# A minibinder against a bacterial CMP/dCMP-type deaminase domain-containing protein

Target sequence: MAELIAKSDGAELLEKARQITKKRLADDAKQVRVDYLKNKPMGKGNVASAEVRLGDGETLRKHGTSRAKPIDKPKPKSQGGHFEPSIDSHSGRVMDTDSEYKVLSALADDLIEKYGDDAVKMKGKIHLYTEMSPCESCARVIEQFKEMFPEIKVDISWDMTYGAHSH

Starting binder sequence: SREADEAYEVLVDLLEINSDGELSSRRARLASRFLSEMLEAIRRGRRSPREIVEEALRRFFSQ

This is the structural model for those sequences.
């Protein structure tokens, strides 16, 4: 490990770290599924696990499901929250229970609680793992997170793509 | 080990954050050599992962 790191360029270093982080967050998500979804299969709810690492070394962590727990449905931005959930164009459903929407809203709360007015200036990186690839509505919430925290880099990972190779 | 993997994750993230995303920069390459030596010290049992992260913060990322 150490000798390989010394010889790697920056892109290889980042990719190796991304795979380690993804595996750890995926394992965390498996535990969240046990704890909050009775270990039911993915069709019974999605899990997202995320952490924000800040330039001062602080780490903030959240996980959530597309069900009621562990994170309650966040207020939309129009009602004093941080992000506006999308409406699914096919079903007309407000996407306010998506695990990514809930996790990103809770992380925004934690950042503001910890750093106050400085939160929007903090340099950092967020690792967001989700079991299923982000849908269009989740991608729009991610873009709102990037807009609110422009100095926090975003790394998104998943294991399953909707309709790709599951049956 | 898991602790060594977590130290690696933290140090790479801090390098990326504090190099403005350019880990191929000269600064990132110099810090990557420090990282390699410290991870080897963890592997040999000479230092804890926590000590390595704290030293890296002082050495490369302090104000």
């Amino acid at each position: 490990m150490a000798e390989l790191i010394a010889k790697s360029d920056g892109a290889e270093l980042l990719e190796k770290a991304r795979q380690i982080t993804k595996k750890r967050l995926a394992d965390d998500a498996k535990q969240v599924r046990v704890d909050y979804l009775k270990n039911k299969p993915m069709g019974k709810g999605n899990v997202a696990s995320a952490e924000v690492r800040l330039g001062d070394g602080e780490t903030l962590r959240k996980h959530g499901t597309s069900r009621a727990k562990p994170i309650d449905k966040p207020k939309p931005k129009s009602q004093g929250g941080h992000f506006e959930p999308s409406i699914d164009s096919h079903s007309g459903r407000v996407m306010d229970t998506d695990s990514e929407y809930k996790v990103l809203s809770a992380l925004a709360d934690d950042l503001i609680e910890k750093y106050g007015d400085d939160a929007v200036k903090m340099k950092g990186k967020i690792h967001l793992y989700t079991e299923m690839s982000p849908c269009e509505s989740c991608a729009r919430v991610i873009e709102q997170f990037k807009e609110m925290f422009p100095e926090i880099k975003v790394d998104i990972s998943w294991d399953m793509t909707y309709g790709a190779h599951s049956h | 080990s898991r602790e060594a993997d977590e130290a690696y994750e933290v140090l790479v993230d801090l390098l990326e954050i504090n190099s403005d995303g350019e880990l191929s920069s000269r600064r990132a390459r110099l810090a990557s050599r420090f990282l390699s030596e410290m991870l080897e010290a963890i592997r040999r049992g000479r230092r804890s992962p926590r000590e390595i992260v704290e030293e890296a913060l002082r050495r490369f990322f302090s104000q």

All structures and outcomes here are computed rather than measured, with each substitution judged by how a structure prediction model scores the interface.

## The first helix and the target's charged patch

What happens if we begin with E9K/L15F/E16L in the binder's first helix? Predicted affinity increases. Binder E9 forms a salt bridge with target R24 but lies near the like-charged E51. K9 pairs with target E51 instead, despite three nearby arginines, and binder E6 gains salt bridges to target R24 and R61. L16 gives up the glutamate's bridge to target K125 but still lies against target L14, a natural partner for leucine. F15 makes no lasting contact.

The rearranged charges may explain the gain, though no substitution is tested alone. This design becomes the template, the best so far, on which the next step builds.

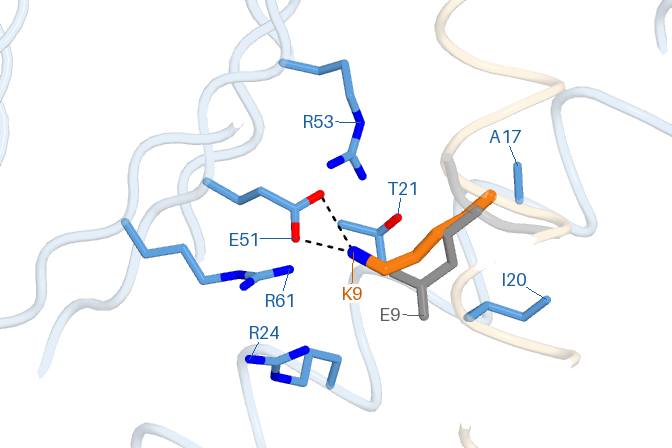
E9K near target R24, E51, R53 and R61, with the old side chain gray, the new one orange and the target's residues blue. Only one of the repeated predictions is pictured each time, with dashes for its possible hydrogen bonds; only those that persist from model to model count as bonds in the text.

How does E6K/D13N/L35V fare? It is inferior by the score, and the model cannot place it reliably. In the template, E6 pairs with target R24 and R61, D13 pairs with target R53 and K125, and L35 touches target I5. Reversing one acid and neutralizing the other probably spoils the match to this largely basic surface.

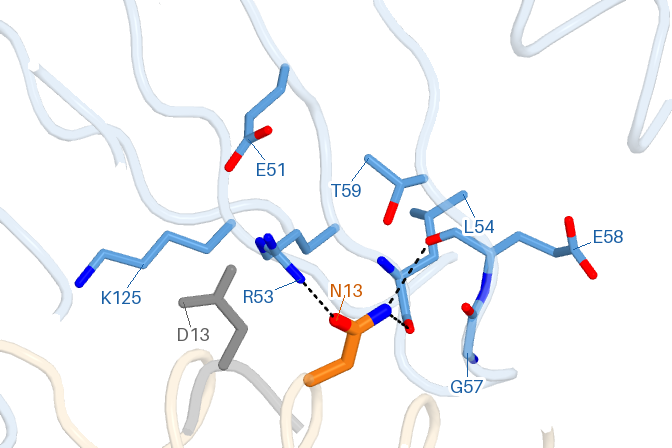
D13N beside target E51, R53 and K125.

And what of D13N/S36D? Predicted affinity decreases sharply, again with no dependable binding mode. The charge at binder position 13 is gone, and aspartate replaces a second-helix serine that hydrogen-bonds to the backbone of target A2. Either loss could matter.

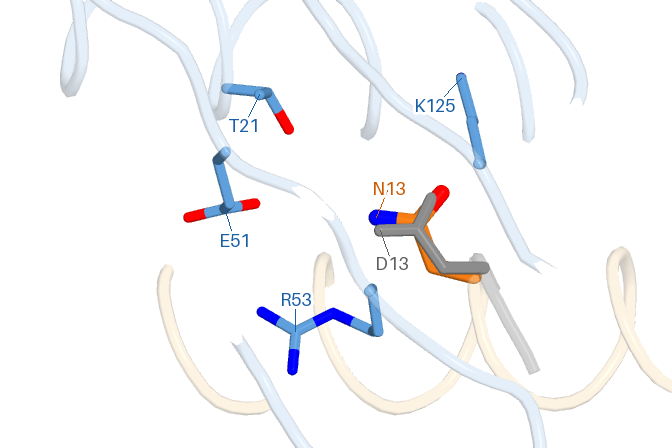
D13N with target T21, E51, R53 and K125.

What would you expect from Y8L/V10D, both in the first helix? This variant is inferior by the score. L8 keeps the tyrosine's contacts with target I5, K16 and I20 but misses A17. D10 turns a simple contact with target R53 into a salt bridge, while binder E6 loses its bridge to target R61. A new ion pair need not improve the interface as a whole.

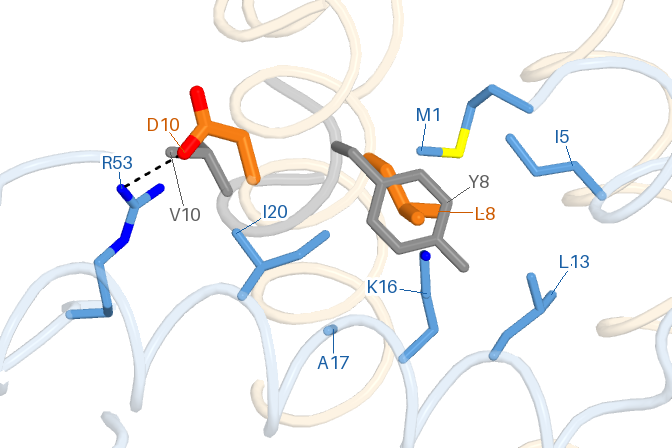
Y8L/V10D with target I5, K16, A17, I20 and R53.

Where does D13E/L16A/G21S take us? To a much lower predicted affinity and an uncertain pose. E13 preserves the charge facing target R53 and K125 but lengthens its reach, A16 offers less surface to target L14, and S21 replaces a flexible loop glycine that only grazes target K153. Fit may matter as much as charge. We keep the template.

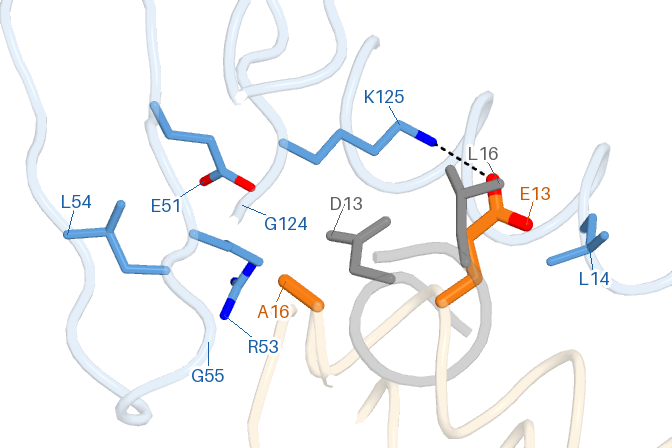
D13E/L16A near target L14, R53 and K125.

## The second helix and the contact with target R53

What does A28E/A31R do in the binder's second helix? It is far inferior by the score, and its placement is unresolved. In the template, A28 rests against target D9 and A31 brushes target L13. Glutamate would bring two acids together, while arginine may crowd a space suited to alanine.

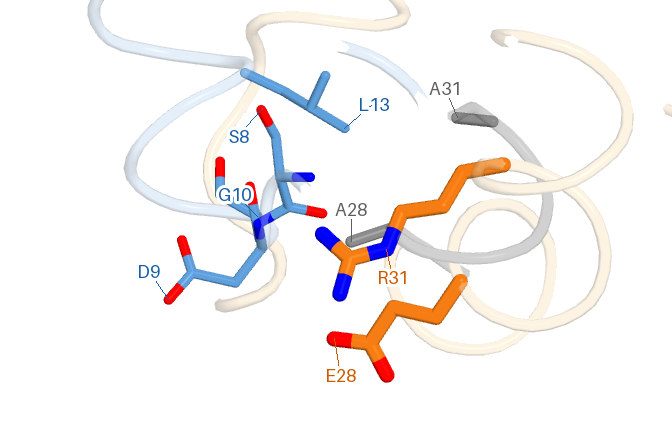
A28E/A31R laid onto the template's pose, near target D9, G10 and L13.

Suppose we try A31G/S36Q in the same helix? Predicted affinity decreases steeply, leaving no trustworthy complex to inspect. Glycine tends to destabilize helices, and glutamine may be too long to reproduce the serine's hydrogen bond to the backbone of target A2.

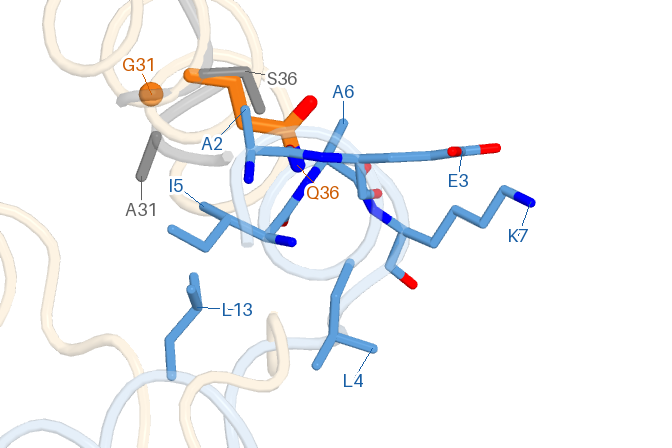
A31G/S36Q laid onto the template's pose, with target A2, A6 and L13.

How about V10Q/R26S, one substitution in each of the first two helices? Predicted affinity increases greatly. Q10 lies against target R53, as valine does, and binder position 26 has no stable contact before or after. The additions appear elsewhere: binder I17 meets target G55, binder N18 hydrogen-bonds to that glycine's backbone, and binder R50 pairs with target E58.

The binder may be settling closer to this loop and strand, although we cannot say which substitution is responsible. Both enter the template.

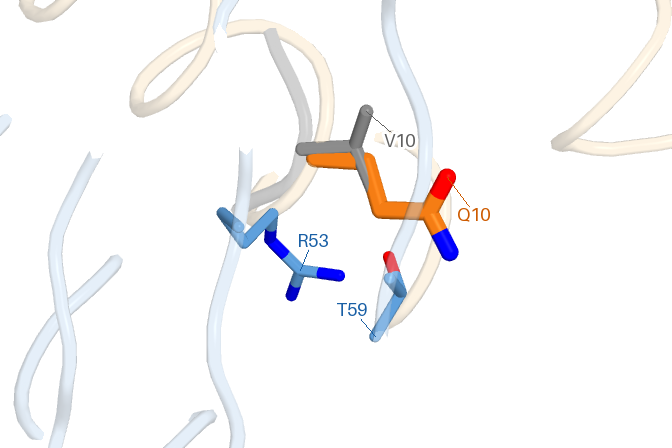
V10Q beside target R53 and T59.

What follows from L39I/E40D, farther along the second helix? The design is inferior by the score and is set aside. Neither position holds a consistent target contact before or after, so the contacts do not explain the result.

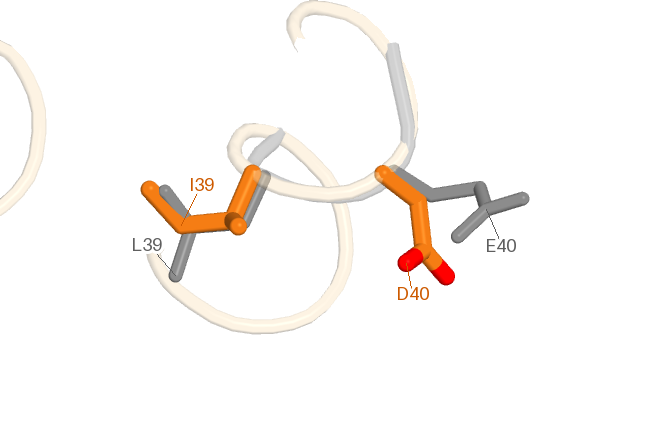
L39I/E40D, with no target residue close enough to be drawn.

## The target's helix and its G55 loop

What is the effect of Y8R/G21A? A large decrease in predicted affinity, with no reliable docking. Binder Y8 spreads across target L13, K16, A17 and I20. Arginine would remove that ring and put a positive charge near target K16. Binder G21 has no regular partner, though alanine could restrict its loop.

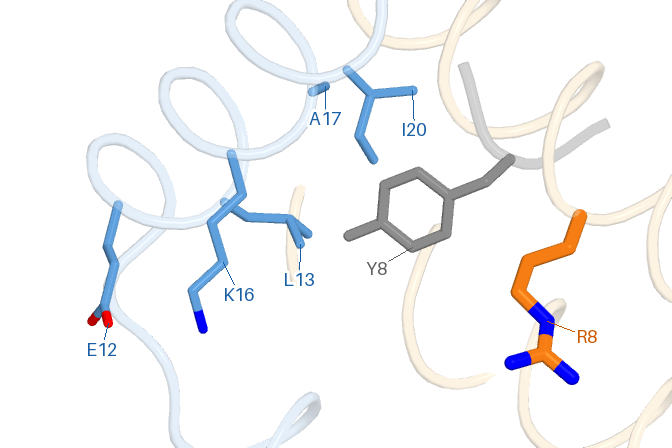
Y8R among target L13, K16, A17 and I20.

How does L16I/L35N compare with the template? It is far inferior by the score, and its position on the target is uncertain. Binder L16 contacts target L14, whereas binder L35 only skims target L13. Isoleucine branches nearer the backbone and may fit differently, while polar asparagine could disturb the binder's own packing.

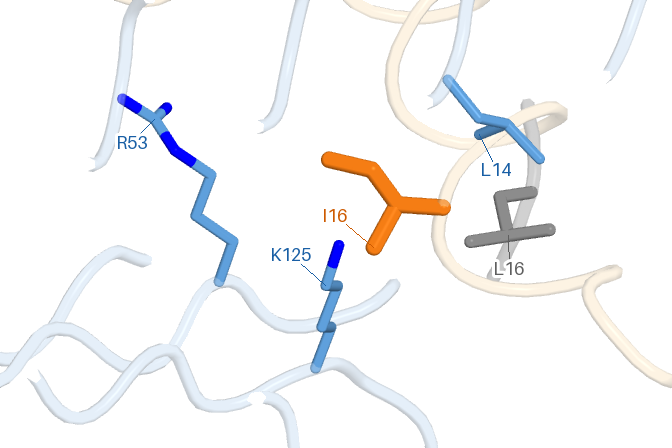
L16I near target L14, R53 and K125.

And K9H/V53L? Predicted affinity decreases markedly, and the model finds no convincing arrangement. Histidine is shorter than lysine and mostly neutral, so it probably forfeits the salt bridge to target E51. In the binder's third helix, leucine also enlarges a side chain already touching target G57.

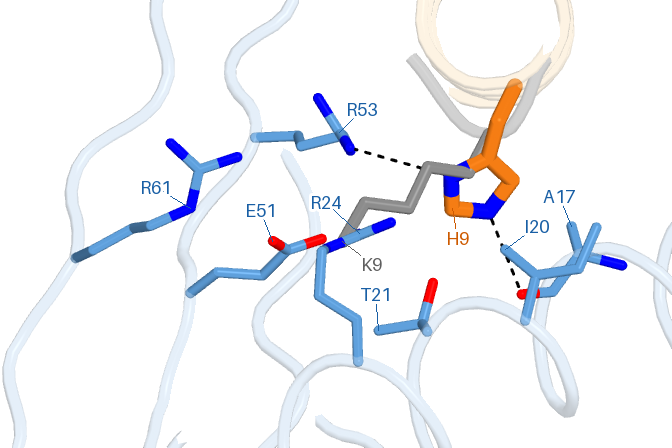
K9H among target I20, T21, E51 and R53.

What do you make of N18R/P49A? This design is superior by the score, and both substitutions join the template. R18, at the end of the first helix, retains the hydrogen bond to the backbone of target G55 and also rests against that residue, while binder I17 loses its contact there. Position 49, in the binder's third helix, has no persistent contact either way. The longer arginine may cover the loop better, but an effect of replacing proline cannot be excluded.

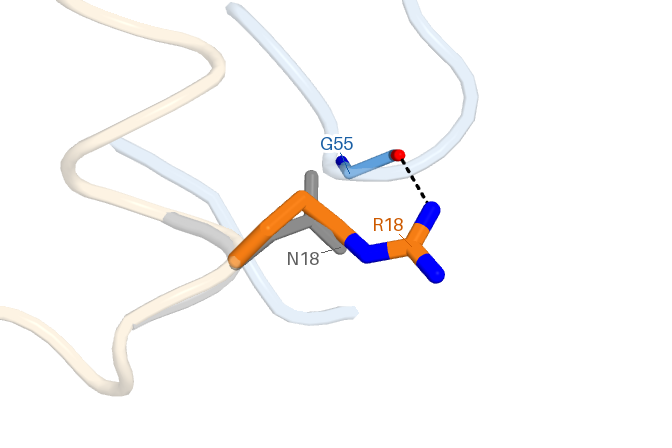
N18R beside target G55.

What comes of combining Y8L/K9R/L35V? The result is far inferior by the score. L8 lacks the tyrosine's contact with target I20. R9 keeps the bridge to target E51 and hydrogen-bonds to T21, but no longer lies against A17 or R53. V35 gains contact with target L13. Elsewhere, binder E6, L14 and L23 lose their links to target R61, G55 and L14, respectively, suggesting a poorer fit along the whole interface.

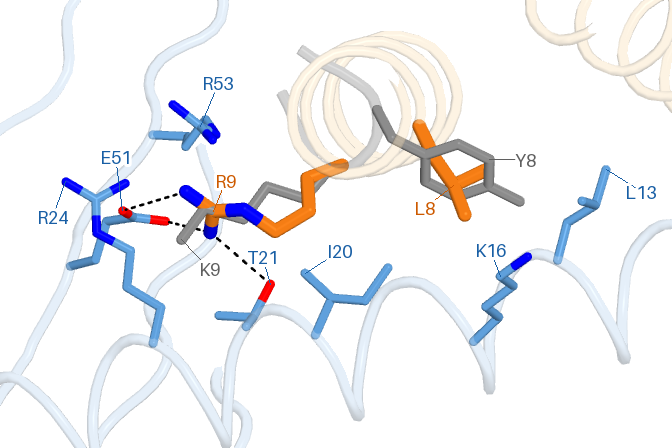
Y8L/K9R with target L13, I20, T21 and E51.

What if the pair is L14E/L35V? Predicted affinity decreases strongly, and the pose cannot be trusted. Binder L14 lies against target G55, where glutamate would replace a nonpolar contact with a charge near an acidic stretch. That is a plausible cost, but every variant carrying L35V has also lost ground, so the blame remains unsettled.

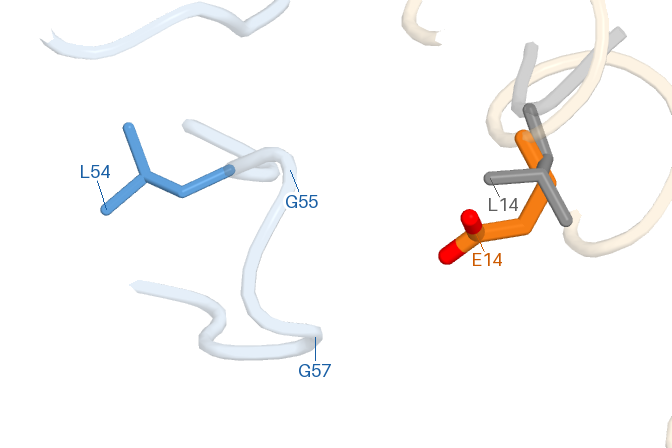
L14E near target L54, G55 and G57.

## The binder's loop and the neighboring helices

Which way does Q10F/L23F/V53R move the prediction? Toward a far lower predicted affinity. F10 keeps target R53 and adds G57, while F23, in the binder's loop, keeps target L14 and adds G10. The new binder R53 finds no lasting partner. Meanwhile, binder K9 no longer rests on target A17 and R53, nor binder R18 on target G55. The added rings may displace more useful contacts.

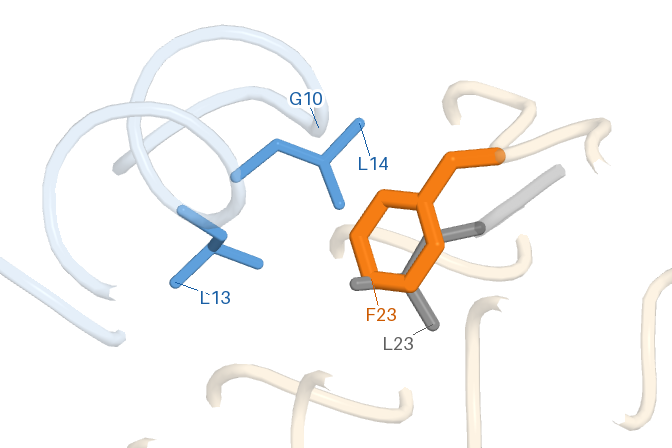
L23F beside target G10, L13 and L14.

What about D13G/L23M/R50M? It proves far inferior by the score, with no well-defined complex. Glycine removes the salt bridges to target R53 and K125 and may loosen the first helix. M50 cannot form the ion pair with target E58, and M23 alters the loop's contact with target L14. The lost charges are a likely cause.

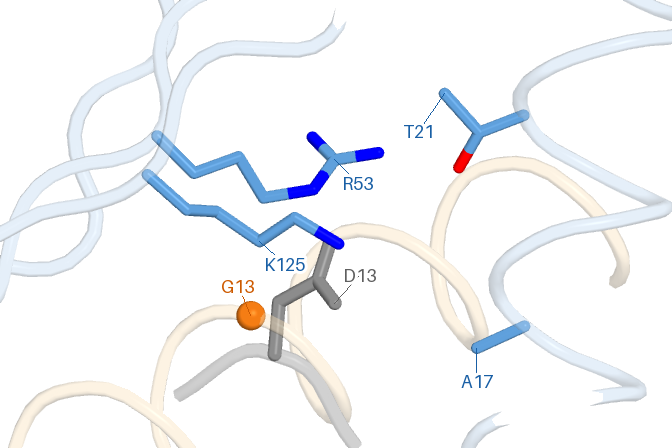
D13G laid onto the template's pose, near target R53 and K125.

How does the binder respond to K9L/I17W/A31L? Its predicted affinity decreases greatly, and the template stands. L9 still touches target A17, I20 and R53 but cannot pair with E51. W17 keeps target G124 and gains G55, while giving up R53, L54 and K123. L31 makes fuller contact with target L13. Extra hydrophobic bulk apparently does not compensate for the lost interactions.

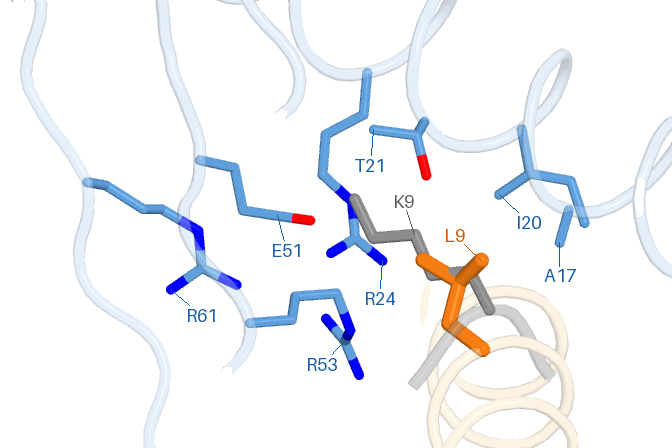
K9L among target A17, I20, E51 and R53.

## The whole interface

The best design carries E9K/V10Q/L15F/E16L/N18R/R26S/P49A. It is far superior to the start by the score, and its interface is predicted with confidence.

Final binder sequence: SREADEAYKQLVDLFLIRSDGELSSSRARLASRFLSEMLEAIRRGRRSAREIVEEALRRFFSQ

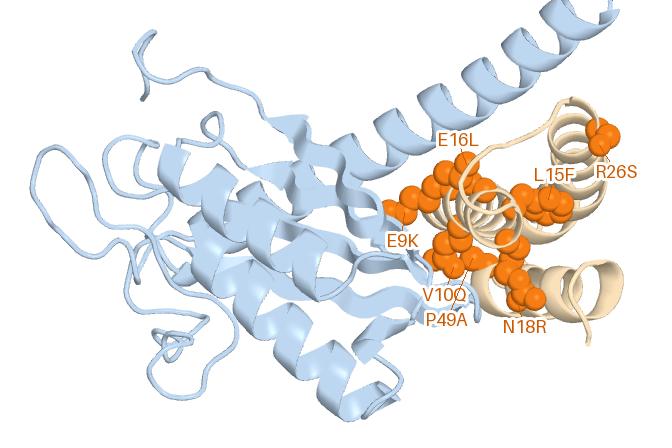
The final complex, with the target pale blue, the binder pale orange and side chains that differ from the start as orange spheres.

The predictions favor a binder whose first helix matches both a nonpolar patch and a charged one. Aromatic Y8 and aliphatic V12 and L16, helped by L23 in the loop, cover target L13, L14, A17 and I20. Binder E6 supplies an acid for target R24 and R61, D13 a short acid for target R53 and K125, and K9 a positive charge for target E51.

Beside these, the favored binder has neutral Q10 against target R53, with aliphatic L14 and I17 and hydrogen-bonding R18 around the target's G55 loop. Binder D20 and R50 add salt bridges to target K123 and E58.

Because the substitutions come in groups, the cautions are inferences. The predictions favor keeping Y8, K9, D13 and L16 over even similar side chains. They disfavor variants with an acid at binder position 14 or 28, or with a large aromatic ring at 10, 17 or 23.